The binder covers a stretch of β-strands and adjoining loops on a DDE-type integrase/transposase/recombinase from Corynebacterium, a surface that mixes aromatic and aliphatic side chains with polar and charged ones. The binder is a 77-residue helical minibinder that meets it with helices 1 and 3. Everything said here about structures and binding comes from computed predictions, with nothing measured.

Target sequence: EVNELWQIDAFVYRLFDVPHTQVTIYQVVDDASRFDVGSQAFGTPENGTDARITLSGAIDAYGLPQEVLSDNGDAFATYHRGRLSQTERWLASLGVQSSAG

Starting binder sequence: MTYEDFRKDLEHQVDRVEEKTDDEYTKRRARTTKESALEEYVEIVKNSDDEDDNEKKIFPVLLEALALIARIARAAQ

A model of the two together, with the target as the first chain:
């Protein structure tokens, strides 16, 4: 159902500039409708802060989902030393479930 | 960031869209996104000689265009 499950993916692109600056692009998709509810690009390696910014923008535009599914990328690492990631804790504070595929 | 590097990054992403779809509307959306970003680059540089300040304005333009082209590519799938 719409706004039930969102999936967030991150992918990397390196620019043609001299240092080949890394750009990470996050895309958030509603699983049921396949609609892109948010996409943003950042000039940083994959990280949780930029993923949360992207998710926050999507939430502001479309409301809260029931659950967010991610891969096991650095922005969403579900497990470090038996603890939830900062992104998982933030989603939980909003009442949003998180899982890794 | 030079105009040439800015253009190459956008052209690379537009080329990827054009390789993955035959839909002319989708290809036009990608090309228009690139052209709009190139126009904005020119306006930024035309309005100021401050290279550091221009860079701060140019980089977000590139990022926004790359994200939008990626969104267009996803929709073509």

Each mutant is made from, and compared with, the template, meaning the best design so far. Target residues are always marked as such; all others belong to the binder.

D9S shortens a helix 1 aspartate that touches target Y13, L15 and F16, hydrogen bonding to the tyrosine and to the phenylalanine's backbone. Predicted affinity rises, and the mutant becomes the template. Serine keeps the backbone bond and the contact with target L15, while M1 and D5 now reach target D17. A small, neutral side chain may let the helix settle closer to this loop.

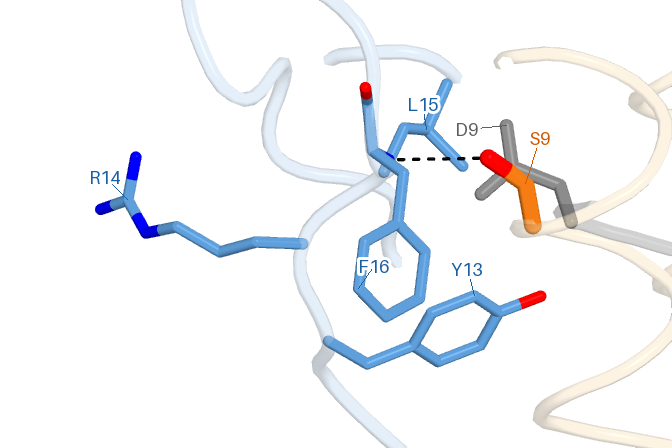
D9S with target Y13, R14, L15 and F16; in close-ups the old side chain is gray, the new one orange and target residues blue. Dashes in these pictures mark polar contacts in a single prediction; the text counts only contacts that most of the models share.

On helix 3, R71Y replaces an arginine that forms a salt bridge with target D36 and hydrogen bonds to its backbone. Predicted affinity falls sharply. Tyrosine still lies against the aspartate but makes neither polar interaction, which suggests that these matter more than simply filling the space.

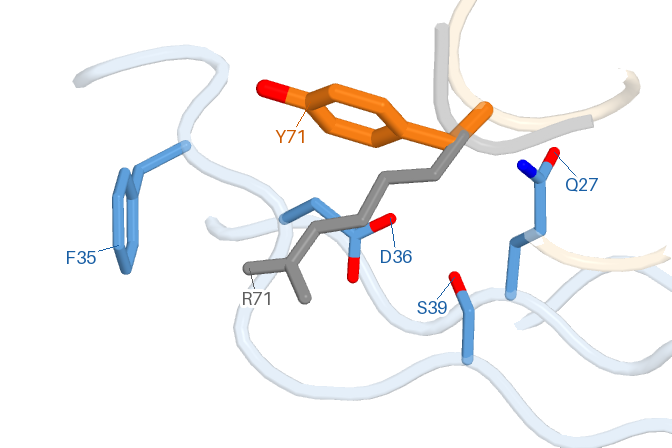
R71Y with target Q27, F35, D36 and S39.

M1F puts an aromatic ring at the binder's N-terminus, where methionine rests against target D17. The result is a fall in predicted affinity. Phenylalanine keeps that contact and adds target L15, so the contacts do not explain the loss.

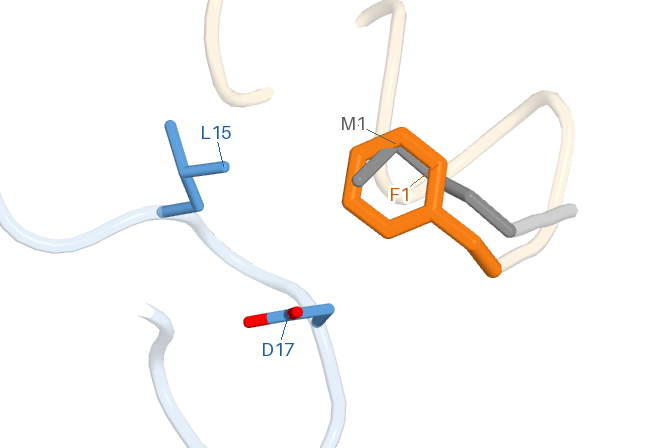
M1F beside target L15 and D17.

A70 on helix 3 sits against target I25, and its backbone hydrogen bonds to target Q27. With A70K, predicted affinity falls a long way. The binder can no longer be placed reliably, perhaps because a long, charged side chain fits poorly so close to a nonpolar part of the strands.

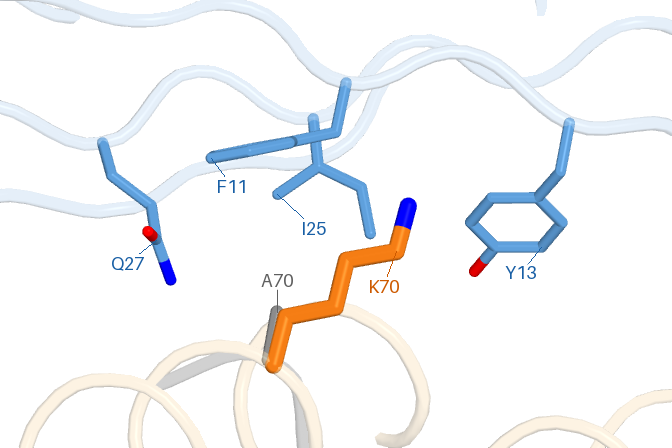
A70K laid onto the template's pose, with target F11, Y13, I25 and Q27.

L63Y and A70M together enlarge the leucine that touches target V23, A41 and F42 and the alanine beside target I25 and Q27. A large fall in predicted affinity follows. Y63 meets target V23 and G43, and M70 meets target F11, I25 and Q27, but the binder shifts: F59 leaves target G43, R74 leaves target V29, and R71 loses its bond to the target D36 backbone. The added bulk probably displaces helix 3, though neither mutation can be blamed alone.

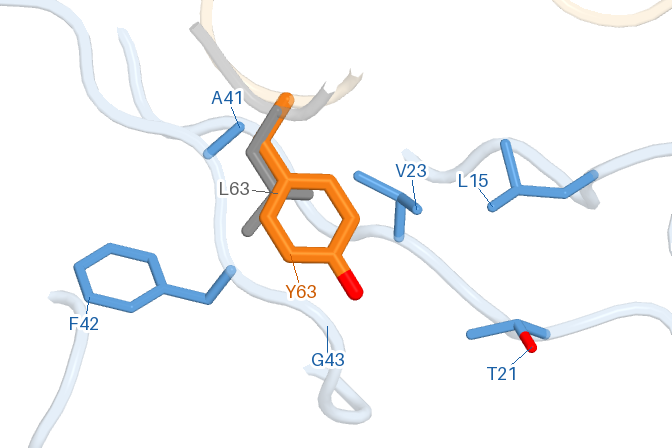
L63Y with target L15, T21, V23, A41, F42 and G43.

Q13N trims a methylene from the helix 1 glutamine that lies against target Y13. Predicted affinity falls. Asparagine still reaches the tyrosine, but S9 loses touch with target L15, so the shorter side chain may seat the helix less well.

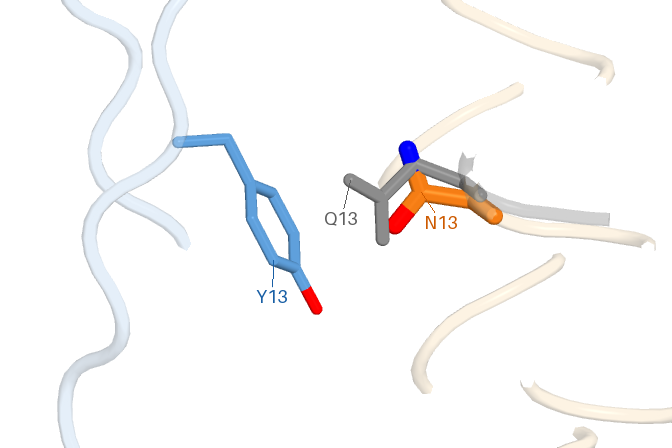
Q13N beside target Y13.

F59Y adds a hydroxyl to a helix 3 ring that, in the template, contacts target T21 and G43. This brings a steep fall in predicted affinity. The tyrosine hydrogen bonds to target D17 and touches target L15 and T21, but leaves target G43. The new bond apparently fails to repay the cost of moving the ring or shielding its hydroxyl from water.

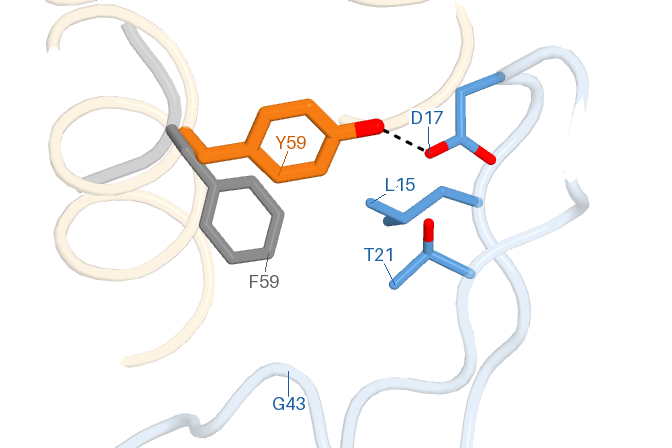
F59Y with target L15, D17, T21 and G43.

L62H brings a polar ring to helix 3, where leucine makes a hydrophobic contact with target L15. Predicted affinity falls heavily, and no dependable binding arrangement emerges. Histidine is likely a poor substitute in a leucine-to-leucine contact, in both shape and polarity.

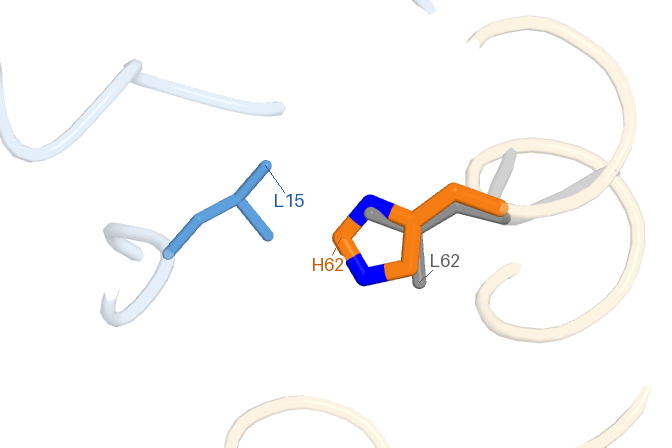
L62H laid onto the template's pose, with target L15.

The next mutant pairs F59L, at the ring touching target T21 and G43, with A75L, at a helix 3 position that has no consistent target contact. Its predicted affinity falls far below the template's. L59 makes no lasting contact, and L75 only grazes target R34. Losing the ring's reach is a plausible cause, although the mutations are not tested separately.

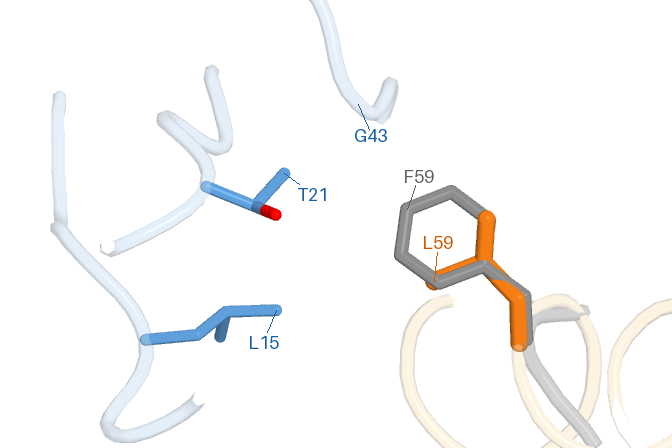
F59L with target L15, T21 and G43.

L63Q swaps in an amide for the leucine lying on target V23, A41 and F42. There is a large fall in predicted affinity, and the binder's position becomes uncertain. Glutamine is close to leucine in size, so the likely problem is a polar group facing a hydrophobic patch.

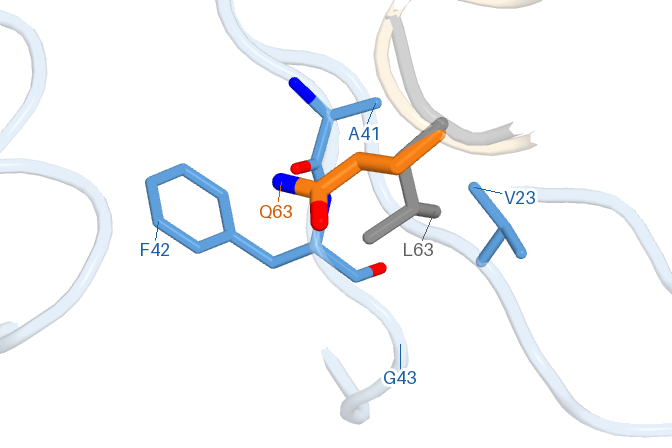
L63Q laid onto the template's pose, with target V23, A41, F42 and G43.

Back on helix 1, D5A removes a carboxylate that sits against target F16 and D17. Predicted affinity rises, and D5A joins D9S in the template. Alanine touches only target D17. The gain may come from no longer holding a short acidic side chain right beside another.

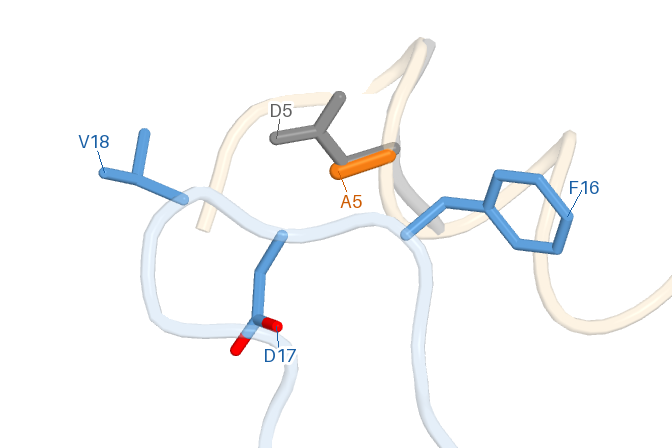
D5A with target F16, D17 and V18.

K8E reverses the charge of a helix 1 lysine that leans on target F16. Predicted affinity is essentially unchanged, so the template keeps lysine. Glutamate makes the same contact, which probably relies on the methylene groups both residues share.

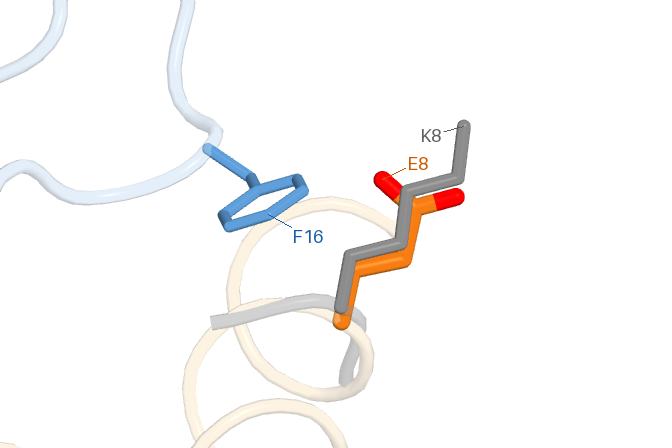
K8E beside target F16.

L63V shortens the leucine on target V23, A41 and F42, while R71Y again replaces the arginine paired with target D36. Together they make predicted affinity fall sharply. The binder adopts a different pose, with V63 on target Y13 and I25, and Y71 on target L15, V18 and T21. Helix 3 seems to have lost its anchoring, but R71Y is already very costly alone, so the valine's share is unknown.

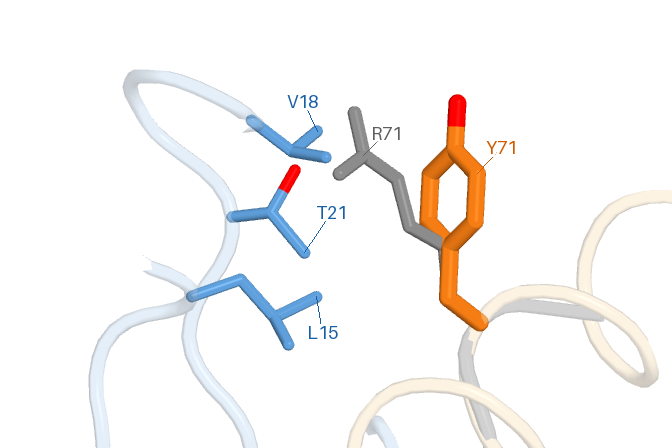
R71Y with target L15, V18 and T21, the template binder laid onto the mutant's pose.

S9Q lengthens the serine that touches target L15 and hydrogen bonds to the target F16 backbone. Predicted affinity falls steeply, with no trustworthy placement of the binder. Since serine also outperforms aspartate, space at this position appears to be tight.

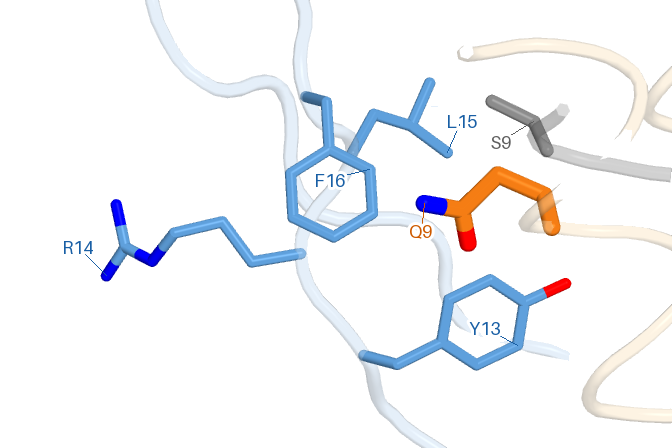
S9Q with target Y13, R14, L15 and F16.

A5E changes the alanine beside target D17, and R74Q replaces a helix 3 arginine that forms a salt bridge with target D9, touches target Q27 and V29, and lies near the like charge of target R34. Predicted affinity holds about level, and neither mutation is kept. E5 touches target F16 and D17 and hydrogen bonds to the target V18 backbone, which may offset its charge. Q74 stays on target Q27 and V29, trading both the salt bridge and the repulsion for a bond to the target R34 backbone. Elsewhere, R71 gains target S39, while L66 and A70 lose target V23 and I25, respectively. Gains and losses may simply cancel.

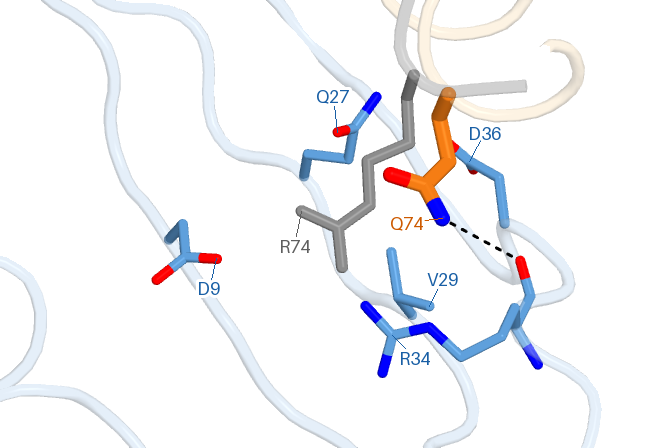
R74Q with target D9, Q27, V29, R34 and D36.

A5R and L66F place larger side chains where alanine meets target D17 and a helix 3 leucine meets target V23. Predicted affinity falls greatly, and the complex has no well-defined arrangement. Arginine could in principle pair with the aspartate, but either new side chain may crowd the interface, and their effects cannot be separated.

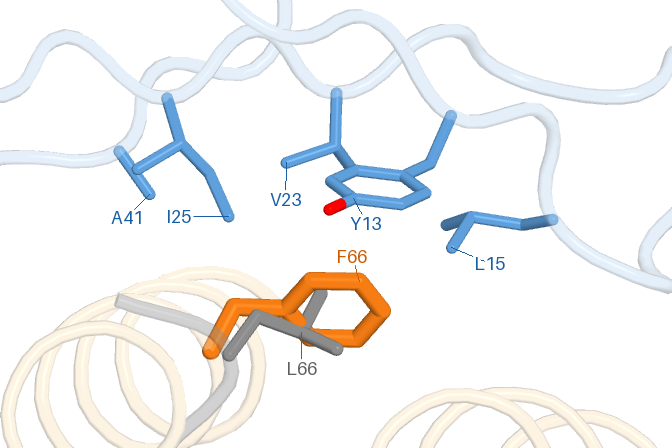
L66F with target Y13, L15, V23, I25 and A41.

Q13E and F59K introduce charges at the glutamine on target Y13 and the phenylalanine on target T21 and G43. The fall in predicted affinity is large. E13 still touches the tyrosine, but K59 finds no stable partner and L66 loses target V23. This fits the other replacements of F59, though the glutamate may contribute too.

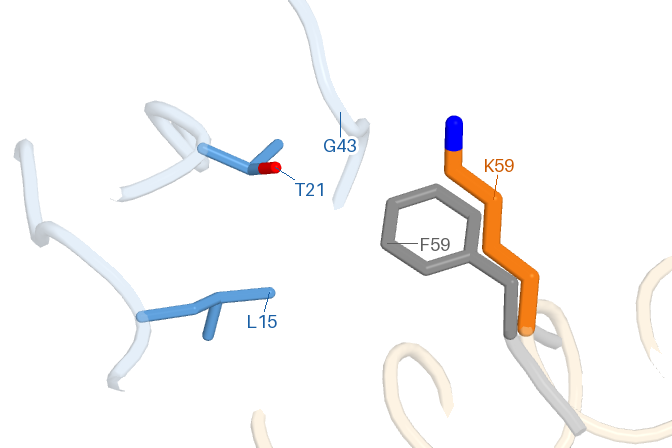
F59K with target L15, T21 and G43.

Q13F makes the residue facing target Y13 aromatic, and comes with E40Q on helix 2, where glutamate has no regular contact with the target. Predicted affinity rises, and both mutations enter the template. F13 lies against target F11, Y13 and I25, while Q40 stays out of steady contact. The backbones of F13 and S9 hydrogen bond to target Y13, L66 moves from target V23 to that tyrosine, and A70 loses target I25. Fuller cover of the hydrophobic patch is the likely benefit, although no mutant isolates Q13F.

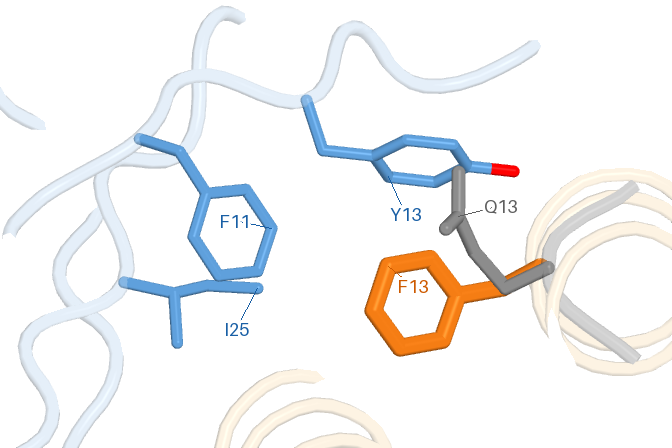
Q13F with target F11, Y13 and I25.

S9Y and R71Y put tyrosines in place of the serine next to target Y13, L15 and F16 and the arginine bridging to target D36. Predicted affinity falls by a wide margin, leaving no reliable model of the complex. R71Y could account for this alone, and a bulky ring at position 9 probably adds crowding.

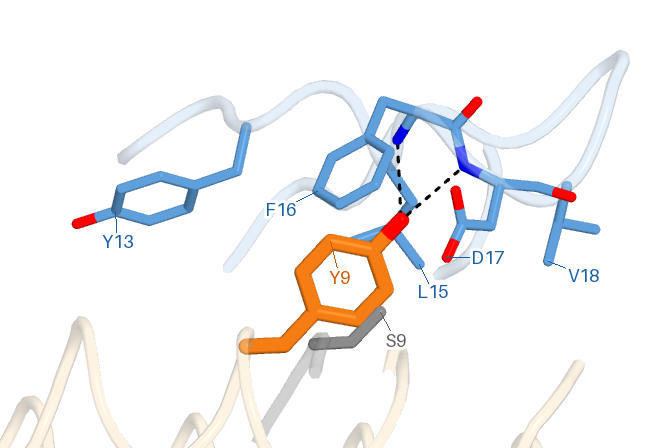
S9Y with target Y13, L15, F16, D17 and V18.

The best design overall carries D5A, D9S, Q13F and E40Q. Its predicted affinity is far above that of the starting binder, and its interface is modelled with confidence.

Final binder sequence: MTYEAFRKSLEHFVDRVEEKTDDEYTKRRARTTKESALEQYVEIVKNSDDEDDNEKKIFPVLLEALALIARIARAAQ

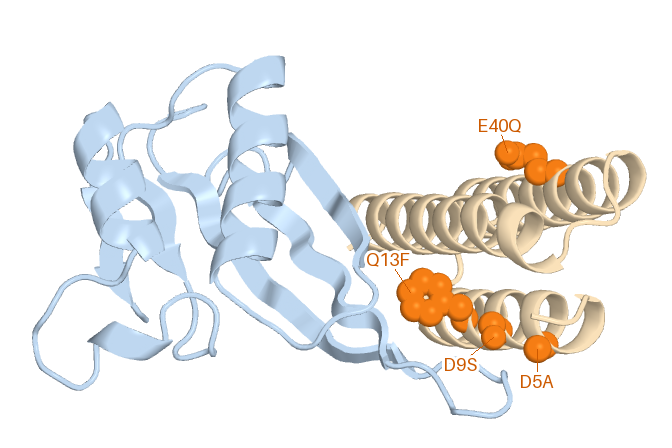
The final complex, with the target pale blue, the binder pale orange and side chains that differ from the start as orange spheres.

Against this target, the predictions favor a closely fitted hydrophobic center with polar anchors at either side. On helix 1, they favor small, neutral residues facing the loop from target L15 to D17: serine at position 9, which bonds to the target backbone, and alanine at the less clear-cut position 5. Phenylalanine at 13 appears to suit target F11, Y13 and I25, while position 8 accepts either lysine or glutamate.

On helix 3, they favor phenylalanine at 59 against target T21 and G43, leucine at 62 against target L15, leucine at 63 against target V23, A41 and F42, a small residue at 70, and arginine at 71 to pair with target D36. Leucine is the safer choice at 66, and 74 may tolerate glutamine, though both are tested only in double mutants. The changes that lower predicted affinity most are polar or charged groups in the hydrophobic center, extra bulk at 9 or 70, and loss of the arginine at 71, even when the replacement makes new contacts of its own.